Interviewer: A serine at the start of a helix, right after an aspartate, marks this site on an anti-sigma factor antagonist from Solirubrobacterales.

The target sequence is MNVDGAALTSAQHGDHVIISVSGELDVFNAARIVALVEAAVPTHAHGAVIDLSDVGFLDSTAIRKLFALTSRLGERRQRVRLVTPGGSIVLRTLQLVEFGRAAPLHDSLEEALAELA

The starting minibinder is DDEEEKIRIKFFENLFKADVKLFEEGEKNGGDREEFREKLKKIYREAVEEFESELEKYRKKNR

A model of the two together, with the target as the first chain:
């Protein structure tokens, strides 16, 4: 599904869902993309892994909406983990705002999935 | 550390101000969304480098 410069797919992985996002998230599409991410998480799932490996850019609006998403899912006892592109502006921005306090940041999908065991 | 937290808060606030300013300029001037995104990426890259350097300098002075 393509929403104004970004796309997302999802797949079940045990008691979790893996949601893969690509493109660029900003004020033009962040609300719709984050709403679709939330909708892709079944209410009985233990959590979600949001894979941002193919995301080239996040603006502050997108980051704020991701913070809010982790809070809403946390109220439902659903944990969020992020996979972030190594060496990218996305990872560096998330590190500077300490996004890791809201959800663990992983270097790879493989690493994130190993932590679910 | 309170001072590191102040630097991080300033960083996030500066990014938000840039988002709003460029969005408003784009609305007034009829700007292309791709041009908006490229300008914003440049600002973010510069801000990240600046604030990473600021944090590193602070940490080195306090070790």
């Amino acid at each position: 599904m393509n929403v104004d410069g970004a796309a997302l797919t999802s797949a079940q992985h045990g008691d979790h869902v893996i949601i893969s996002v690509s493109g660029e998230l900003d004020v033009f599409n962040a609300a719709r993309i984050v709403a679709l991410v939330e909708a892709a998480v079944p209410t009985h799932a233990h959590g979600a892994v949001i894979d941002l490996s193919d995301v080239g850019f996040l603006d502050s609006t997108a980051i704020r909406k991701l913070f809010a998403l982790t809070s809403r899912l946390g109220e439902r006892r659903q944990r969020v983990r992020l996979v972030t592109p190594g060496g990218s502006i996305v990872l560096r921005t998330l590190q500077l705002v300490e996004f890791g306090r809201a959800a663990p940041l992983h270097d790879s999908l493989e690493e994130a999935l190993a932590e679910l065991a | 550390d309170d001072e590191e937290e102040k630097i991080r808060i300033k960083f996030f606030e500066n990014l938000f101000k840039a988002d709003v300013k460029l969005f408003e300029e784009g609305e007034k001037n009829g700007g292309d969304r791709e041009e908006f995104r490229e300008k914003l990426k440049k600002i973010y890259r510069e801000a990240v480098e600046e604030f990473e350097s600021e944090l590193e300098k602070y940490r080195k002075k306090n070790r």

How do they meet?

Designer: Two binder helices lie across the target's Ser60, between a patch around Phe28 and Phe57 and another around Leu96 and Val97. All structures and binding effects here are computed, not measured in a laboratory. Each step changes the parent, the best binder so far.

Interviewer: If we make D19F, do we lose affinity?

Designer: Yes, predicted affinity falls sharply. The binder's Asp19 hydrogen-bonds to the target's Ser60, including its backbone, despite the like charge of Asp59 nearby. Phenylalanine cannot make those bonds and finds no steady contact.

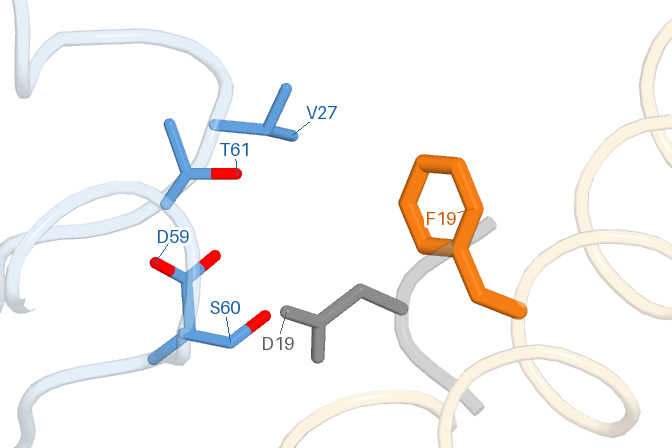
D19F near the target's Asp59, Ser60 and Thr61, with the old side chain gray, the new one orange and target residues blue. Dashes in these pictures mark polar contacts in a single prediction; the text counts only contacts that most of the models share.

Interviewer: What's the verdict on K41N, E49Q and L55Y together?

Designer: Unfavourable, with weaker predicted binding. Asn41 still rests on the target's Phe57 but loses lysine's salt bridge to Glu24. The other two changes remove only glancing contacts, so the bridge is a plausible, unproven cause.

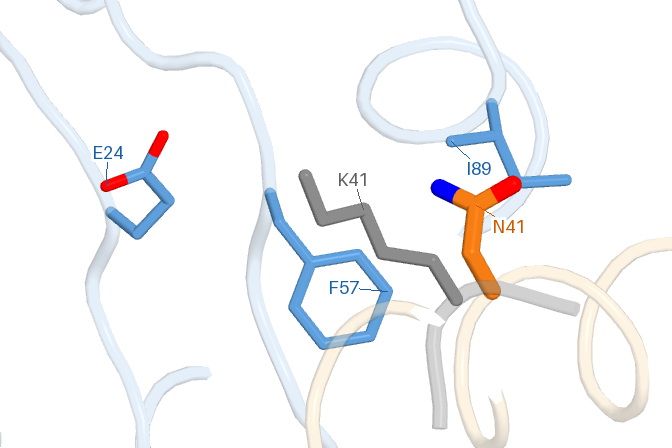
K41N beside the target's Glu24 and Phe57.

Interviewer: True or false: D19Q would boost affinity.

Designer: False; modelled affinity goes down. Glutamine can hydrogen-bond, but it is longer and neutral, and only grazes the target around Ser60. Polarity alone seems insufficient.

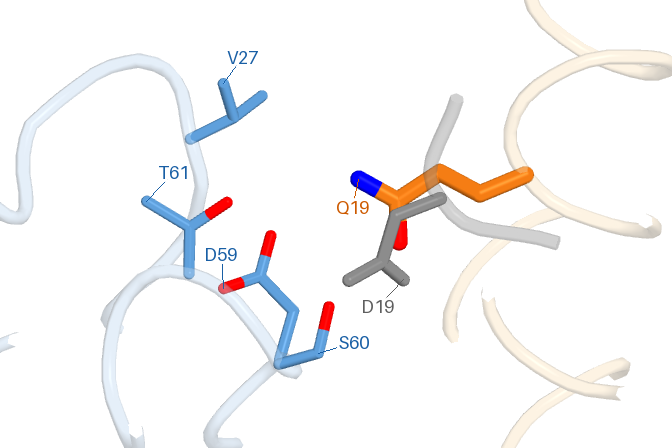
D19Q near the target's Asp59, Ser60 and Thr61.

Interviewer: Can you tell me whether F11R with L40I improves or worsens binding?

Designer: It worsens predicted binding greatly. The binder's Phe11 covers the target's Thr93, Leu96 and Val97, while arginine keeps only Leu96. Ile40 retains leucine's contact with the target's Phe57, so I suspect the charge placed on a largely nonpolar patch.

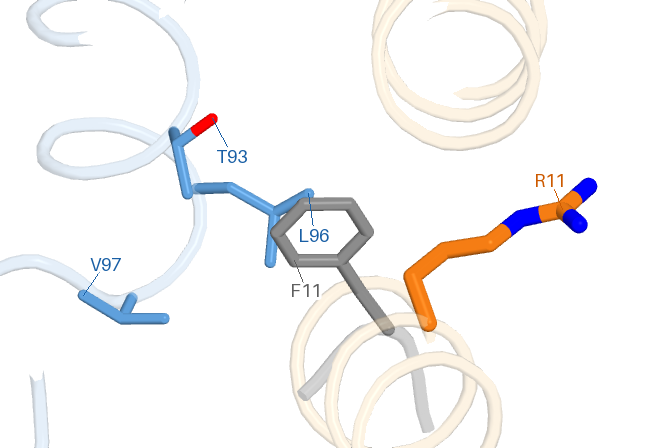
F11R against the target's Thr93, Leu96 and Val97.

Interviewer: With F16Q, K28R and R33L, does the binder become less sticky?

Designer: No, it's predicted to be about equally sticky. Gln16 adds hydrogen bonds to the target's Ser60 and Arg64, while Leu33 gives up a salt bridge to Asp4 but stays on Phe28. Binder position 28 has no steady contact either way. Gain and loss may cancel, so the parent stays.

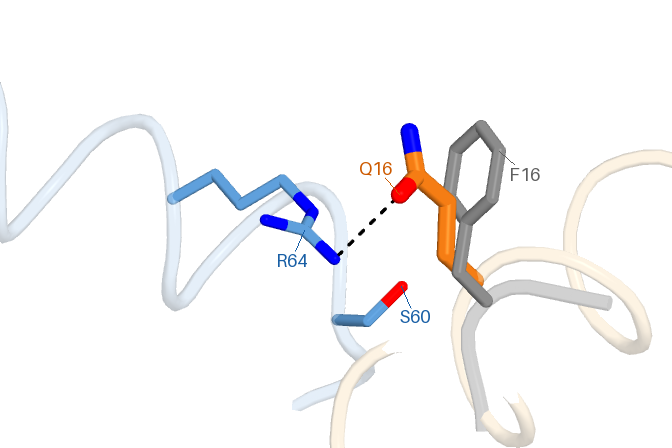
F16Q beside the target's Ser60 and Arg64.

Interviewer: Does F12H cost us affinity?

Designer: Yes, computed affinity falls. The binder's Phe12 nestles among the target's Ser60, Ile63, Arg64, Phe67 and Val97. Histidine merely brushes Arg64 and Val97, probably being too small and polar for this hollow.

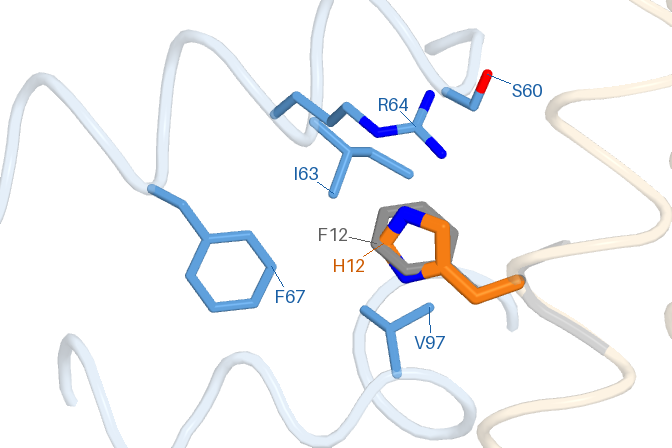
F12H among the target's Ile63, Arg64, Phe67 and Val97.

Interviewer: What's the verdict on F11V with R37H?

Designer: Very unfavourable in the prediction. Val11 reaches only the target's Leu96. His37 hydrogen-bonds to the target's Glu24 and Asp26, but loses arginine's salt bridge to Asp26 and its bond to the Asp4 backbone. Either change could be responsible.

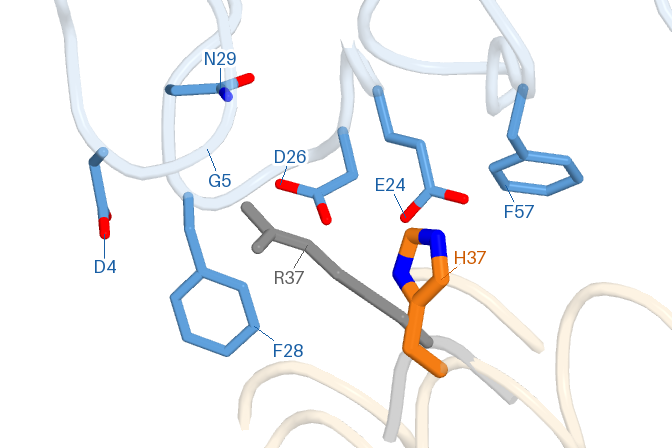
R37H near the target's Asp4, Glu24 and Asp26.

Interviewer: True or false: F12Y, R37Y and E49D together would raise affinity.

Designer: False; expected affinity drops. Tyr12 keeps only the target's Arg64 and Val97, suggesting the hollow dislikes a hydroxyl. Tyr37 leans on the target's Glu24 without arginine's polar bonds. Asp49 gains a salt bridge to the target's Arg92, apparently too little to compensate.

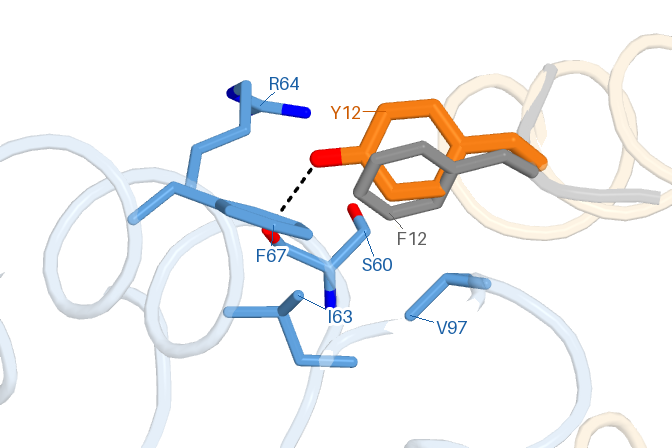
F12Y among the target's Ile63, Arg64, Phe67 and Val97.

Interviewer: Does R8E with R37E improve or worsen binding?

Designer: It worsens predicted binding severely, leaving no trustworthy bound arrangement. In the parent, Arg8 pairs with the target's Glu98 and bonds to the backbone of Gln95 and Leu96, while Arg37 pairs with Asp26. Reversing both charges presumably turns attraction into repulsion.

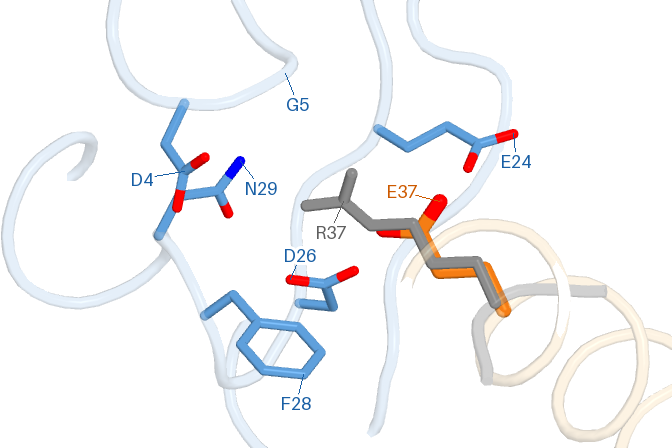
R37E near the target's Asp4, Glu24 and Asp26.

Interviewer: Is the variant with D19L, F23L and K41F less sticky?

Designer: Yes, far less by prediction, and its placement is too uncertain to read contacts from. It removes the groups that bond to the target's Ser60 and Glu24, plus the ring lying on Val27 and Phe28. Their shares can't be separated.

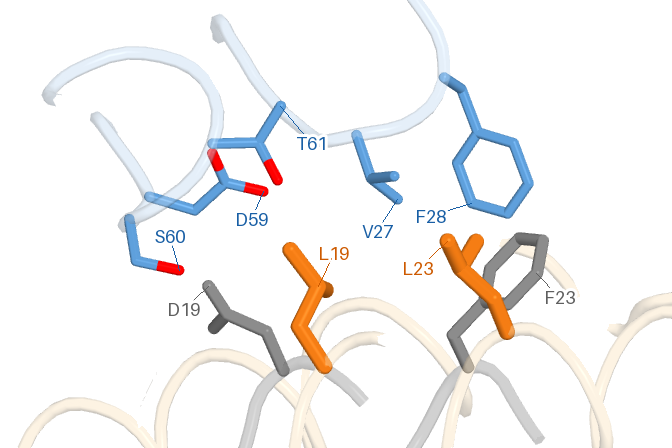
D19L and F23L near the target's Val27, Phe28, Asp59 and Ser60.

Interviewer: If we make F36Y and R45E, do we lose affinity?

Designer: No, we're predicted to gain it, and this becomes the parent. Tyr36 keeps the ring's contacts with the target's Val27 and Phe28, adds Asp26, and hydrogen-bonds to Asp59. Glu45 settles against the target's Ile89, which arginine only skimmed. A hydroxyl plausibly suits that acidic border, but either change may contribute.

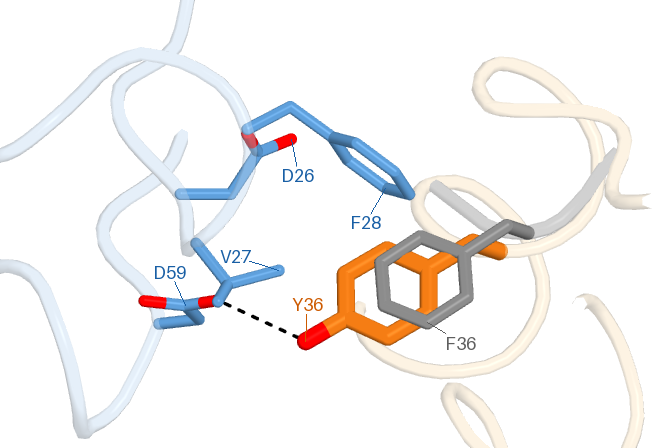
F36Y beside the target's Asp26, Val27, Phe28 and Asp59.

Interviewer: What's the verdict on E5L with F23M?

Designer: Neutral; modelled binding is about unchanged, so neither is kept. Leu5 sheds both a like-charge approach to the target's Glu98 and a salt bridge to Arg101. Met23 holds the target's Val27 but loses Phe28, which seems tolerable in this pairing.

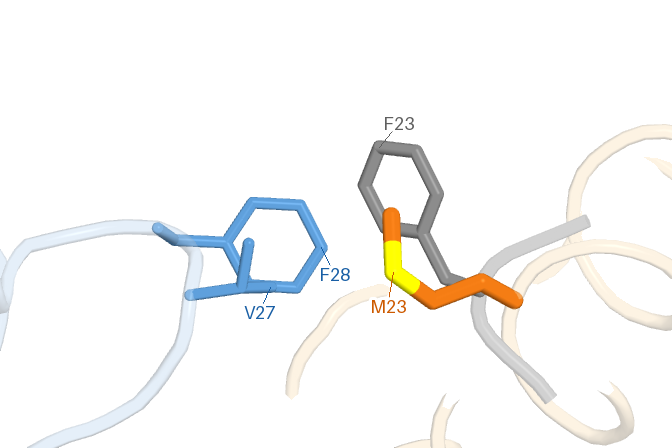
F23M beside the target's Val27 and Phe28.

Interviewer: True or false: D19A would boost affinity.

Designer: False; predicted affinity plunges. Alanine removes the like charge beside the target's Asp59, but also the bonds to Ser60, and makes no lasting contact. Those bonds appear to outweigh any repulsion.

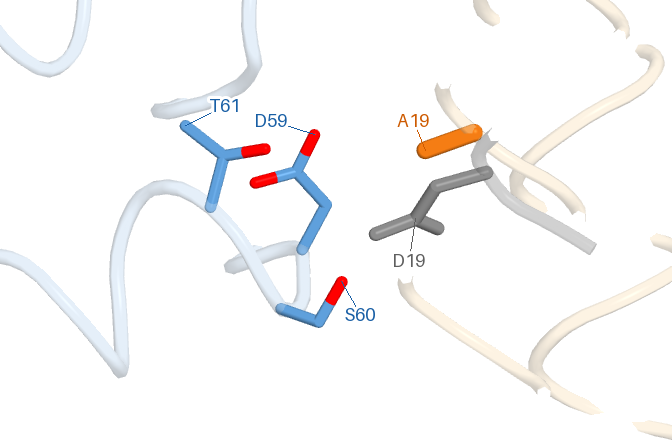
D19A near the target's Asp59, Ser60 and Thr61.

Interviewer: Can you tell me whether A47L improves or worsens binding?

Designer: It improves computed binding and is carried forward. Neither alanine nor leucine here steadily touches the target, but the binder's Phe51 now meets the target's Leu96, while Glu5 loses its bridge to Arg101. Leucine may adjust how the binder's helices pack, though that is inference.

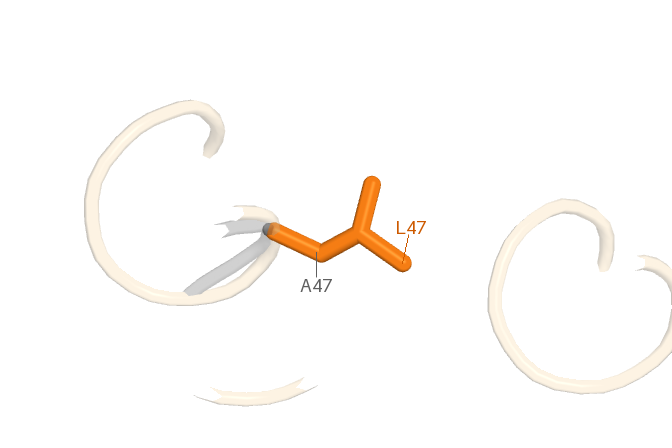
A47L, with no target residue close enough to draw.

Interviewer: With F16K, does the binder become less sticky?

Designer: No, about equally sticky in the model, so the parent stands. Lysine lies against the target's Arg64 as phenylalanine does, suggesting this contact needs no ring.

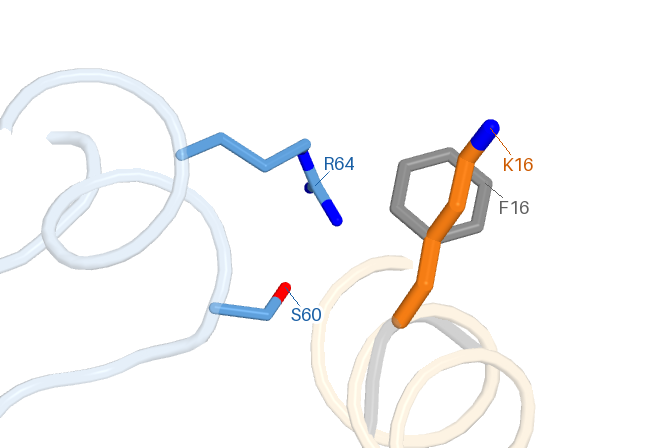
F16K beside the target's Ser60 and Arg64.

Interviewer: If we make F11L and L55F, do we lose affinity?

Designer: Yes, predicted affinity falls steeply. Leu11 keeps the target's Leu96 but loses Thr93 and Val97, and the binder's Arg8 loses its bonds to the target backbone. Phe55 makes fuller contact with Leu96 without rescuing the design. Even a nonpolar replacement seems unable to span what Phe11 covers.

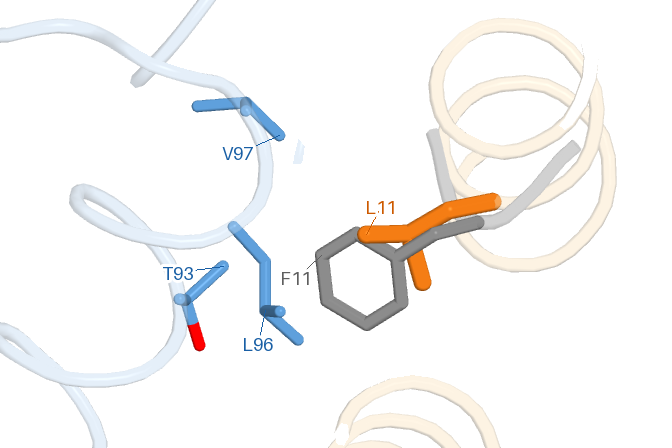
F11L against the target's Thr93, Leu96 and Val97.

Interviewer: What's the verdict on D19L alone?

Designer: Unfavourable, with weaker binding expected. Leucine is close to aspartate in shape and rests on the target's Asp59, but cannot hydrogen-bond to Ser60. Filling the space appears not to be enough.

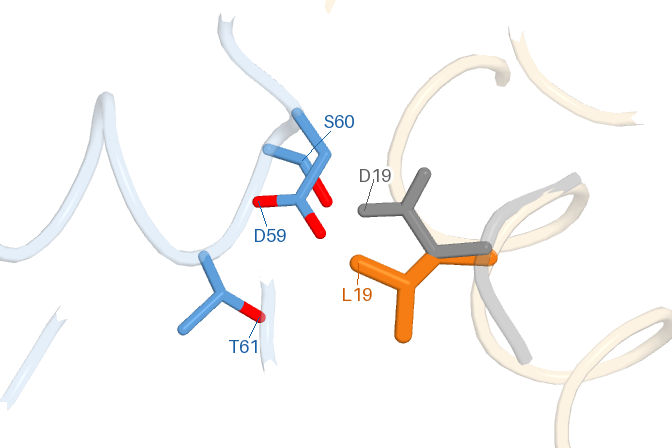
D19L near the target's Asp59, Ser60 and Thr61.

Interviewer: True or false: G26S, Y58L and R59F together would boost affinity.

Designer: True, predicted affinity goes up, giving a new parent. None of these binder positions steadily contacts the target, before or after. Elsewhere, the binder's Lys41 regains its salt bridge to the target's Glu24, and Arg33 loses some contact with Asp4. The contacts don't really explain the gain or single out one change.

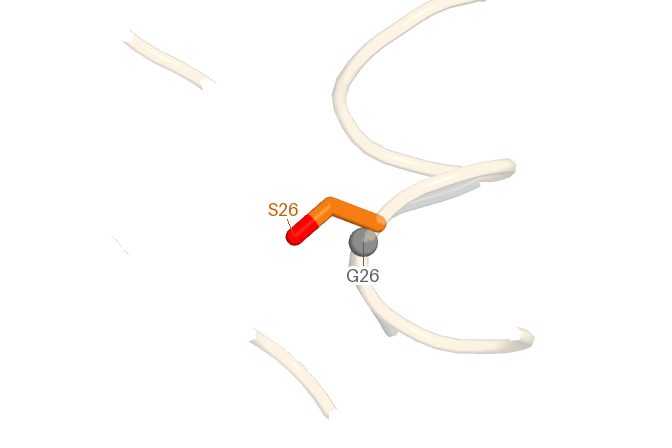
G26S, with no target residue near enough to draw.

Interviewer: On this parent, does F16K improve or worsen binding?

Designer: Neither; the prediction looks neutral, and it isn't kept. Both side chains only graze the target's Ser60 and Arg64, so there is probably little to lose.

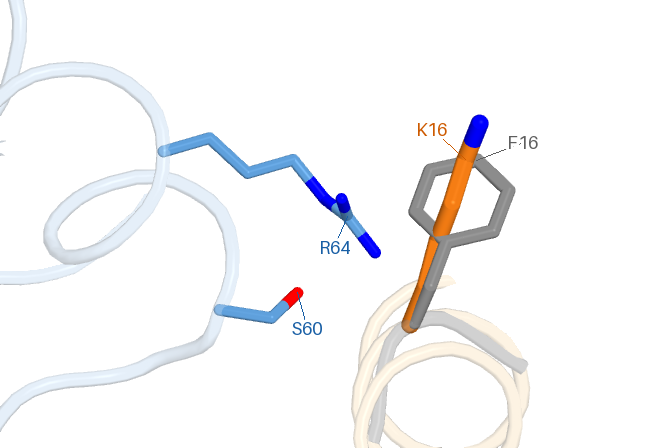
F16K near the target's Ser60 and Arg64.

Interviewer: Which design comes out best overall?

Designer: The one carrying G26S, F36Y, R45E, A47L, Y58L and R59F. It is predicted to bind far better than the start, with a confidently modelled interface.

Its sequence is DDEEEKIRIKFFENLFKADVKLFEESEKNGGDREEYREKLKKIYEELVEEFESELEKLFKKNR

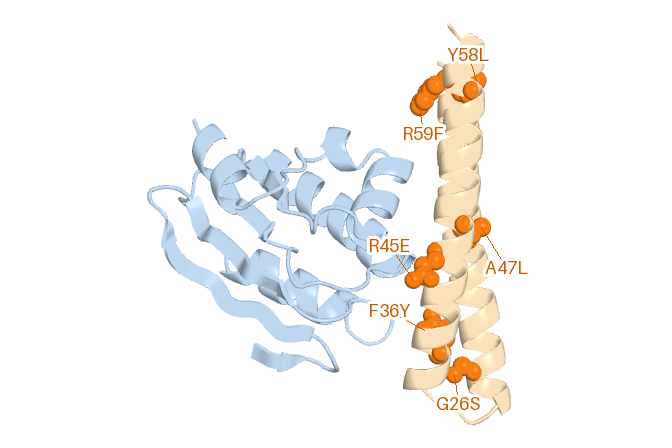
The final complex, with the target pale blue, the binder pale orange and side chains that differ from the start as orange spheres.

Interviewer: So what does this target want from a binder?

Designer: The predictions favor aspartate at binder position 19, hydrogen-bonding to the target's Ser60; phenylalanine, glutamine, alanine and leucine each do worse. They favor phenylalanine at 12, in the hollow by the target's Ile63 and Phe67, and at 11, across Thr93, Leu96 and Val97, though Phe11 is only ever replaced alongside another change.

Positive side chains at binder positions 8, 37 and 41 suit the target's Glu98, Asp26 and Glu24, again judging from combined changes. The binder's Phe23 and Tyr36 cover the target's Val27 and Phe28, although Tyr36's bond to Asp59 is absent from the final model. Binder residues Leu40 and Tyr44 lie on the target's Phe57, and Glu45, Val48, Phe51 and Glu52 line its Ile89, Arg92 and Leu96, but their individual worth is untested.

Binder position 16 looks tolerant, and positions off the interface can help, as Leu47 does. The predictions argue against replacing Asp19, putting smaller or more polar side chains at 11 and 12, or facing the target's acidic residues with glutamates at 8 and 37.